Side-chain replacements in a nanobody against SaV-like

Target, SaV-like: MLKQTTTHRPLYEIATEIRRDWSAQKKQFPYAAPYREAMADLTHISDMYGADTAQSVVLYFLSNAASWRGDTAKRIKQELKDIVKANGYKM

Starting nanobody, numbered sequentially along the chain: QVQLQESGGGLVQPGGSLRLSCAASGFTVDSSRMSWVRQAPGEGREWVSFIFAGGGGTYYADSVKGRFTIARDNVKNTLYLLMDSLKSDDTAVYYCAKIADRPGSEEYDYWGQGTQVTVSS

The predicted pose of the binder on its target:
Amino acid sequence: MLKQTTTHRPLYEIATEIRRDWSAQKKQFPYAAPYREAMADLTHISDMYGADTAQSVVLYFLSNAASWRGDTAKRIKQELKDIVKANGYKM
Amino acid sequence: QVQLQESGGGLVQPGGSLRLSCAASGFTVDSSRMSWVRQAPGEGREWVSFIFAGGGGTYYADSVKGRFTIARDNVKNTLYLLMDSLKSDDTAVYYCAKIADRPGSEEYDYWGQGTQVTVSS
């Protein structure tokens, strides 16, 4: 069965926007920051990342970004959630 | 029984180097996501460096890129932070931490006791 390709903007582009928003807020989010940086190395949600996947990296980011707030945060978090759901993340 | 013990801190002049060690027991450093975090007096905690489980990458805060290197020695089950070109702004207690595997955690599961790094002339 062929895996369906999920269309989304590149993860590294999303990571750049996250970087800009954190800089604009003058805030560090130490628990989420490593996963933002890992996304900067990734393009598609189906990419491999060592023993992990791009999907795992995005899920780690979301799990650790609860304190990141604002309109940009809400939009990007929903975008990332939509991406993982379209890639087959269940439940 | 997870334990983390940092060592290798000390007093060093600006431009100097140190290697911090984090000896781990109760888990395998190669199988864990791990971090170095620092805290200067009166400041919040600042993420310094991160290493994914085997095969994944290493990452650094902008303030330390090009100067610090995170590494592990799986034979000794030890995490290292190699610090070069130290500046007064690097003065802090440095903690080694093991990352939680469960969703929703914004904190590390296990921390070491910390090791003091002081950079002054």

All structures and binding effects described here were predicted by computer rather than measured.

1. With methionine in place of Tyr59 in CDR2, the variant ranked far lower than its parent, the starting nanobody. The tyrosine had lain against target Glu37, Ala38, Asp41 and Tyr49, hydrogen bonding to Asp41 and Tyr49. Methionine offers neither a flat ring nor a hydroxyl, which probably accounted for the drop, although this variant could not be placed reliably on the target.

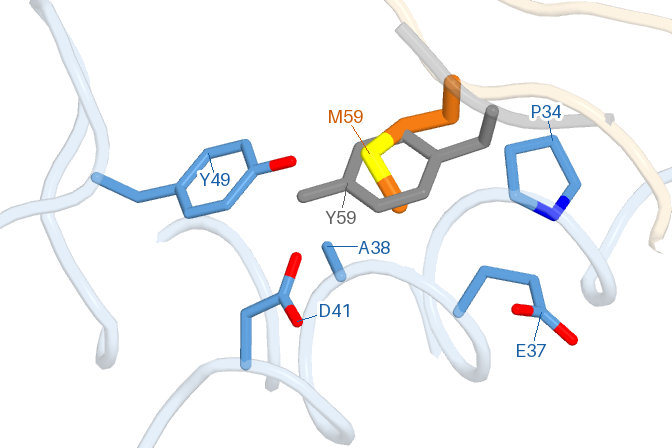
Methionine (orange) in place of Tyr59 (gray), with target Pro34, Glu37, Ala38, Asp41 and Tyr49 in blue. Here and below, any dashes link polar atoms that lie close in one sampled model; a bond that most other predictions lack is treated as absent in the text.

2. Aspartate in place of Glu106 in CDR3 had a negative predicted effect. Glutamate had touched target Tyr31, Asn64 and Ala66 and hydrogen bonded to the backbone of Ala66 and Ser67. Aspartate, with the same charge on a shorter stalk, made no lasting contact, presumably for lack of reach. New contacts from binder Glu46 to target Gln28 and binder Phe52 to target Asp52 did not compensate.

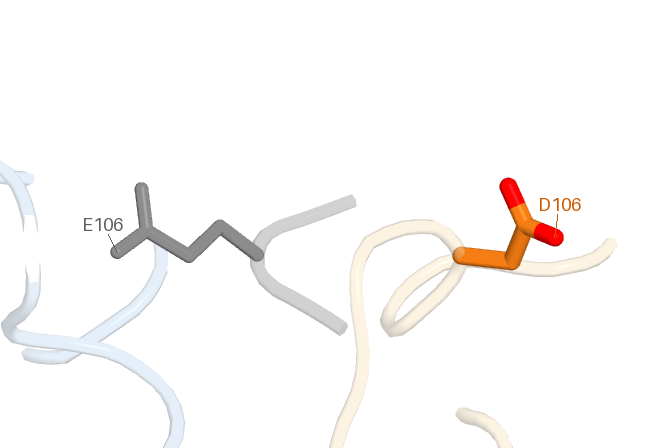
Aspartate in place of Glu106, with the parent superimposed on the new pose and no target residue near enough to show.

3. Proline in place of Glu107 in CDR3 ranked higher, and this variant became the parent. Either residue rested against target Tyr31, and the differences lay elsewhere. Binder Arg33 exchanged its hydrogen bond to target Tyr35 for one to Tyr60 and a salt bridge with Asp52. Target Tyr60 also gained a hydrogen bond with the backbone of binder Ala100, while losing touch with binder Phe52. Proline restricts the backbone and may have settled the loop in a favorable shape.

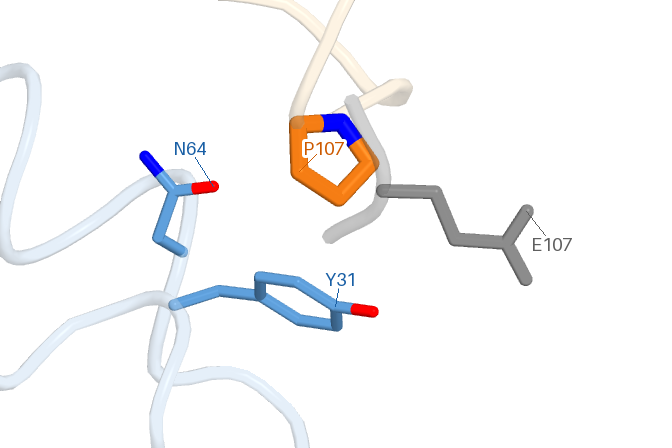
Proline in place of Glu107, beside target Tyr31 and Asn64.

4. For tryptophan in place of the new Pro107, the predicted effect was negative. The indole reached target Asn64 as well as Tyr31, but the backbone of binder Ala100 and Arg102 lost its hydrogen bonds to target Tyr60. This suggested that position 107 mattered more for the shape it gave CDR3 than for the surface it covered.

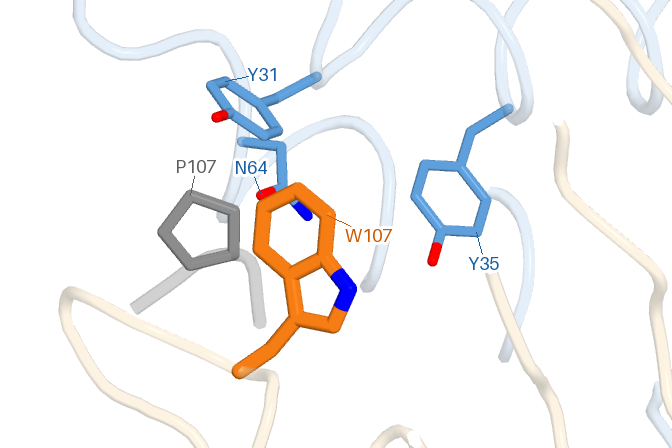
Tryptophan in place of Pro107, with target Tyr31, Tyr35 and Asn64.

5. Asparagine in place of Gly104 in CDR3 left the ranking about where it was, and the parent was retained. Like glycine, asparagine only grazed target Ser63, so the amide seemed to fit without finding a useful partner.

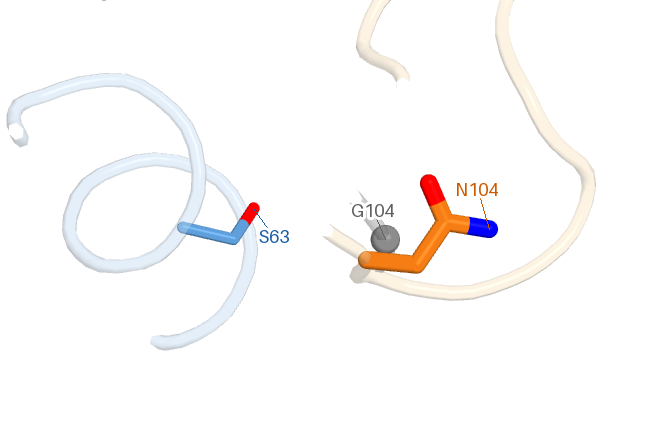
Asparagine in place of Gly104, near target Ser63.

6. A variant combining valine in place of Gly57 in CDR2 with tryptophan in place of Arg102 in CDR3 ranked about level with the parent and was not kept. Valine turned a glancing contact with target Tyr49 into closer packing. Position 102 still hydrogen bonded to target Tyr60 through its backbone, an interaction that needs no particular side chain. Both replacements appeared tolerable, though opposing effects could have cancelled.

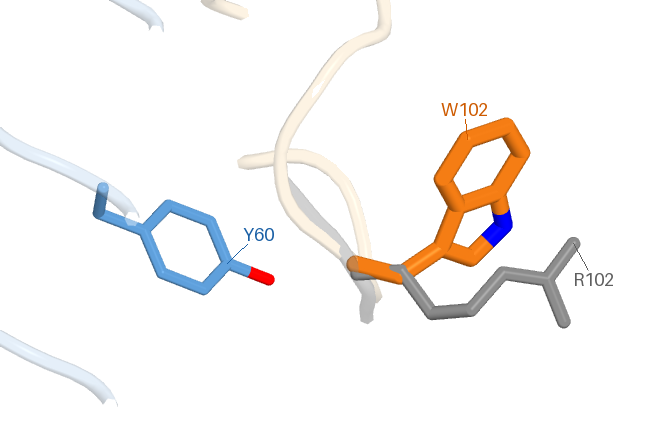
Tryptophan in place of Arg102, with target Tyr60.

7. Glycine in place of Pro103 in CDR3 ranked lower. The proline ring had sat against Leu59 and Tyr60 on a target helix, whereas glycine held no persistent contact. The replacement removed a compact nonpolar surface from a hydrophobic patch and probably loosened the loop as well.

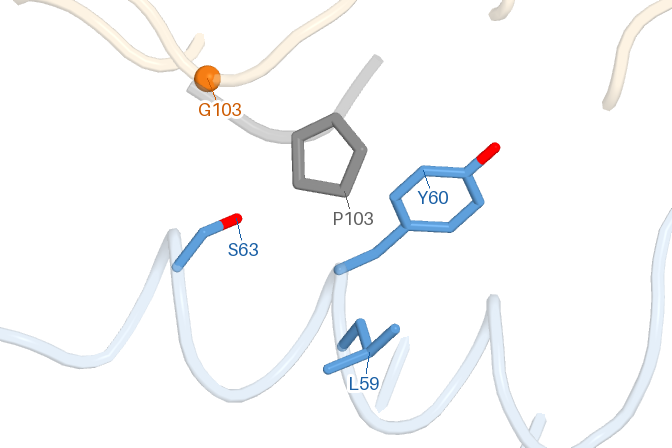
Glycine in place of Pro103, with target Leu59, Tyr60 and Ser63.

8. Asparagine in place of Arg33 in CDR1, together with leucine in place of Tyr108 in CDR3, had a roughly neutral predicted effect, so the parent stayed. Leucine preserved the contact with target Tyr31. Asparagine merely brushed target Tyr35 and Tyr60, giving up arginine's salt bridge to Asp52 and its hydrogen bond and packing with Tyr60. The backbone bonds from binder Ala100 and Arg102 to target Tyr60 went too. The contacts did not explain why these losses cost so little.

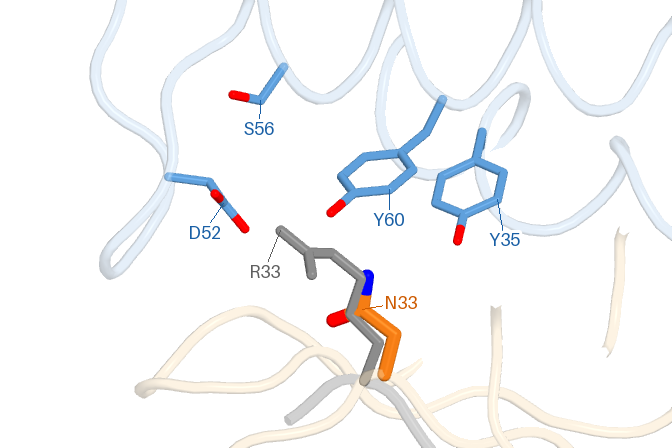
Asparagine in place of Arg33, with target Tyr35, Asp52, Ser56 and Tyr60.

9. With serine in place of Asp30 and histidine in place of Arg33, both in CDR1, the predicted effect was positive, and the pair was carried forward. Histidine stayed against target Tyr60, though without arginine's hydrogen bond to it, and met target Asp52 through a hydrogen bond instead of a salt bridge. Position 30 had no stable contact before or after. A compact polar ring may have suited the site, or removing Asp30's charge may have helped near an acidic target surface; the two replacements were not tested separately.

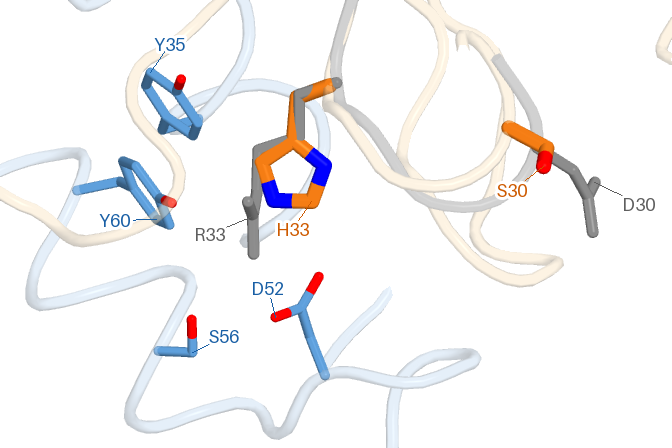
Histidine in place of Arg33 and serine in place of Asp30, with target Tyr35, Asp52, Ser56 and Tyr60.

10. The variant with serine in place of Phe52 and leucine in place of Gly56, both in CDR2, ranked far lower. Phe52 had nestled against target Tyr35, Ala38 and Tyr49, while Gly56 had skimmed target Tyr49 and Gly50. No dependable arrangement of the new complex emerged. Stripping a ring from a largely nonpolar patch, crowding a glycine-rich turn, or both could have been responsible.

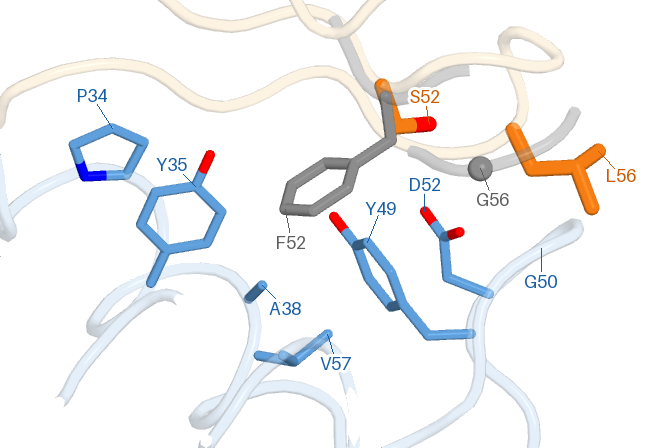
Serine in place of Phe52 and leucine in place of Gly56, with target residues including Tyr35, Ala38, Tyr49 and Gly50.

11. Glycine in place of Pro103 was tried again, now in the parent carrying Ser30 and His33, and its predicted effect was strongly negative. Packing against target Leu59 and Tyr60 gave way to a faint touch on Ser63. The backbone of binder Ala100, Asp101 and Arg102 also stopped hydrogen bonding to target Tyr60, consistent with proline holding the preceding stretch of CDR3 in position.

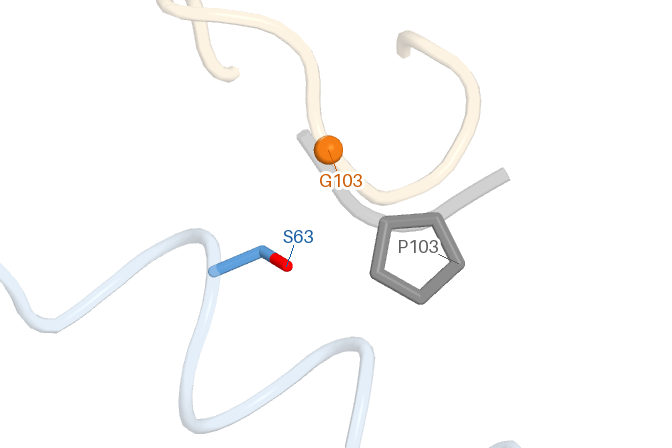
Glycine in place of Pro103 near target Ser63, with the parent superimposed on the new pose.

12. Threonine in place of Phe50 in CDR2 ranked far higher and gave the next parent. Phenylalanine had contacted target Pro34 and Tyr35, and threonine retained only Pro34. Meanwhile binder Phe52 gained contact with target Pro34, and binder His33 lost its packing against target Tyr60. The smaller side chain may have let this target helix seat more comfortably against CDR2, though the contacts alone did not account for so large a gain.

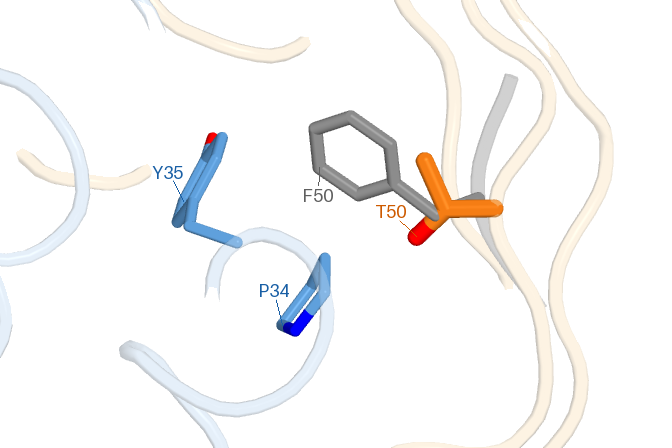
Threonine in place of Phe50, beside target Pro34 and Tyr35.

13. Aspartate in place of Gly56 in CDR2 had a strongly negative predicted effect. Where glycine had scarcely met the target loop, aspartate pressed against its Tyr49, Gly50 and Ala51 and hydrogen bonded to the backbone of Ala51 and Asp52. However, this put its carboxylate near that of target Asp52, and the backbone hydrogen bonds from binder Gly54 to target Ala51 and binder Gly57 to target Tyr49 disappeared. Charge repulsion and a disturbed turn probably outweighed the added contacts.

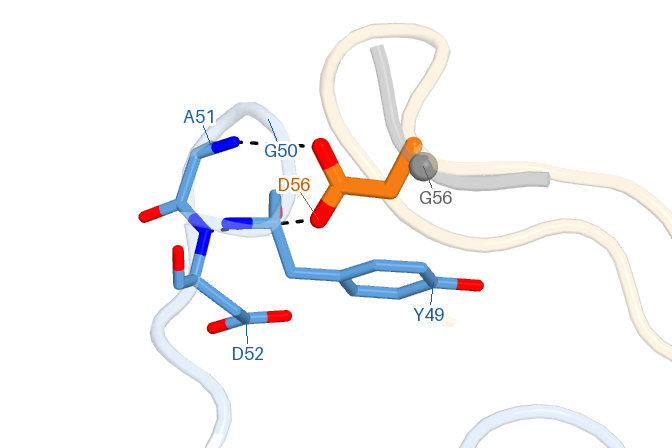
Aspartate in place of Gly56, with target Tyr49, Gly50, Ala51 and Asp52.

14. In the same turn, isoleucine in place of Gly54 ranked far lower. Glycine had formed a main-chain hydrogen bond with the backbone of target Ala51, while isoleucine made only marginal contact with target Gly50 and Ala51. A bulky, beta-branched residue likely could not adopt the conformation or close approach that the bond required. A new contact between binder Ile99 and target Tyr35 did not offset the loss.

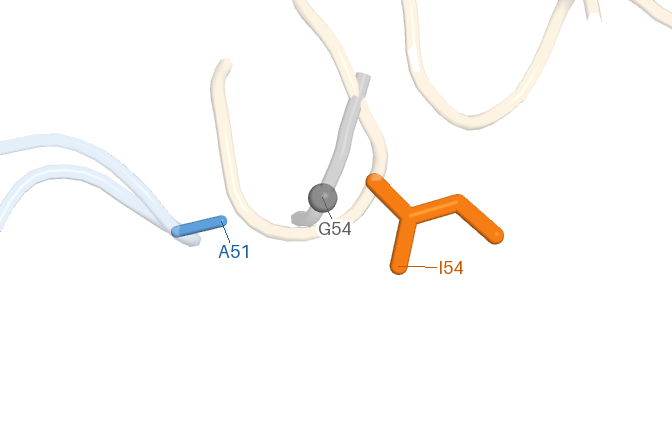
Isoleucine in place of Gly54, next to target Ala51.

15. The predicted effect of leucine in place of Ala100 in CDR3 was about neutral, and alanine was retained. Either residue hydrogen bonded to target Tyr60 through its backbone, and the larger side chain found no additional contact.

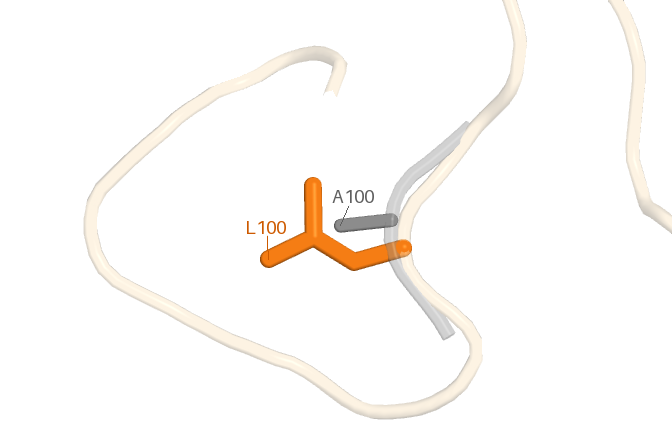
Leucine in place of Ala100, with no target residue close enough to be drawn.

16. With lysine in place of Tyr59 in CDR2, the variant ranked far lower. Lysine formed a salt bridge with target Asp41, lay along Glu37 and hydrogen bonded to its backbone, but lacked tyrosine's contacts with target Ala38 and Tyr49. The backbone bond to target Tyr49 also moved from binder Gly57 to Gly56. Complementing the acidic patch was apparently no substitute for a ring and hydroxyl that bridged the target's helix and adjoining loop.

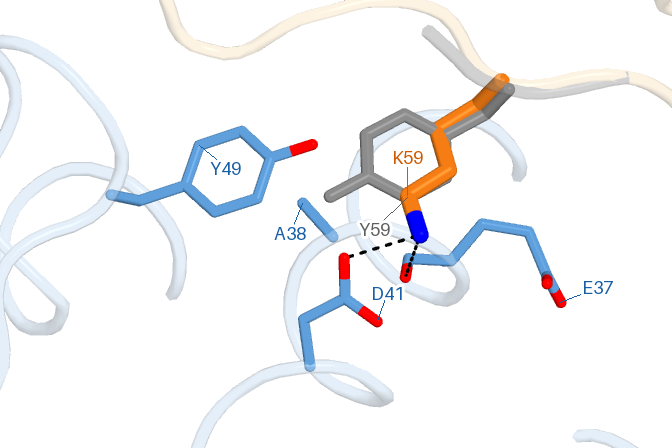
Lysine in place of Tyr59, with target Glu37, Ala38, Asp41 and Tyr49.

17. Alanine in place of Ser105 in CDR3 ranked about the same as the parent and was not adopted. Neither residue engaged the target consistently, so the hydroxyl seemed dispensable at the interface.

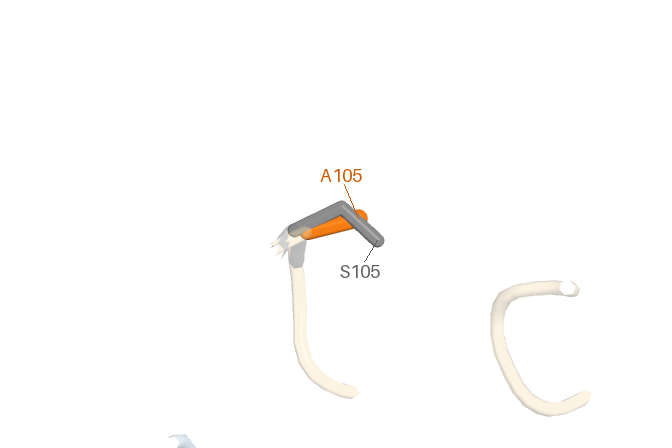
Alanine in place of Ser105, with no target residue near enough to appear.

18. For phenylalanine in place of Pro103 in CDR3, the predicted effect was strongly negative. The new ring still lay against target Leu59 and Tyr60 and extended to Ser63. Yet target Tyr60 lost its packing with binder Ile99 and its hydrogen bonds to the backbone of binder Ala100 and Arg102. Taken with the glycine variants, this suggested that the site needed proline's compact shape and constrained backbone, beyond simple hydrophobicity.

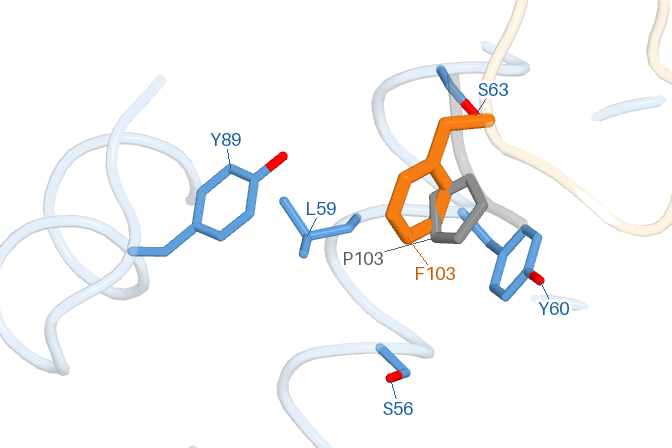
Phenylalanine in place of Pro103, with target residues including Leu59, Tyr60 and Ser63.

19. A variant pairing tryptophan in place of Tyr59 in CDR2 with valine in place of Ile99 in CDR3 ranked lower. Valine kept the contact with target Tyr60, but tryptophan left tyrosine's partners for target Pro34, and the nanobody shifted. Binder Trp47 came away from target Ala33 and Glu37, and binder Thr50 from target Pro34, while binder His33 picked up target Tyr35 and Tyr60. A poor fit of the larger indole seemed plausible, although a contribution from valine could not be excluded.

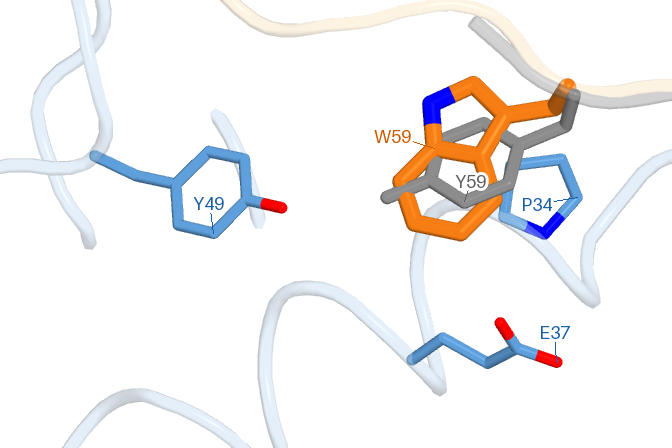
Tryptophan in place of Tyr59, with target Pro34, Glu37 and Tyr49 and the parent superimposed on the new pose.

The best design overall was variant 12, which ranked far higher than the starting nanobody and had a confidently predicted interface. It carried serine in place of Asp30, histidine in place of Arg33, threonine in place of Phe50 and proline in place of Glu107.

Its sequence was: QVQLQESGGGLVQPGGSLRLSCAASGFTVSSSHMSWVRQAPGEGREWVSTIFAGGGGTYYADSVKGRFTIARDNVKNTLYLLMDSLKSDDTAVYYCAKIADRPGSEPYDYWGQGTQVTVSS

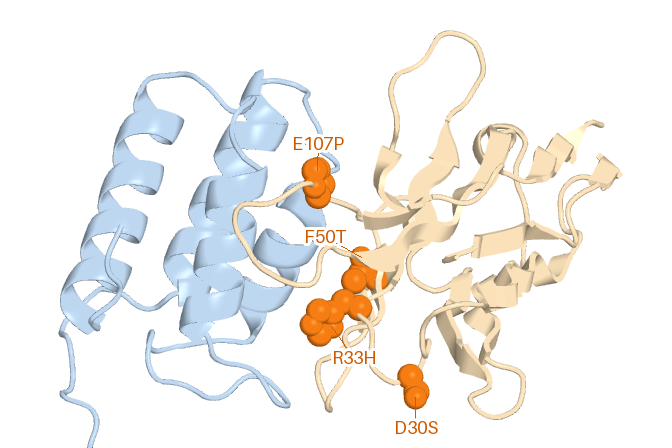
The whole final complex, with the target pale blue, the nanobody pale orange and side chains that differ from the start as orange spheres.

Against the target helix bearing Pro34 to Asp41 and the loop beyond it, the predictions favored a CDR2 with aromatic rings at particular positions and small residues around them. Binder Tyr59, hydrogen bonded to target Asp41 and Tyr49, outranked every variant that replaced it. Binder Phe52 covered target Pro34, Tyr35, Ala38 and Tyr49, though it was never replaced alone, while position 50 did much better with threonine than with another ring. Glycine was preferred at binder positions 54 and 56, where the turn ran close to the target backbone.

In CDR3, the predictions favored proline at 103, against target Leu59 and Tyr60, and at 107, against target Tyr31. Target Tyr60 was also held by binder Ile99 and the backbone of residues 100 to 102, and the side chains tried at 100, 102, 104 and 105 appeared to be tolerated. In CDR1, Ser30 and His33 were favored as a pair. The framework completed the modelled interface, although it was never varied: binder Trp47 lay across target Pro30, Ala33, Pro34 and Glu37, binder Arg45 and Trp111 met target Tyr31, and binder Asp62 and Lys65 formed salt bridges with target Arg19 and Glu37, respectively.

The predictions disfavored replacing the binder's Tyr59 or either CDR3 proline, shortening Glu106, adding a branched side chain at 54, and putting an acid at 56 beside target Asp52. Larger side chains that touched more of the target often ranked lower when neighboring backbone hydrogen bonds were lost, so the favored residues were those that appeared to let both loops lie close against it.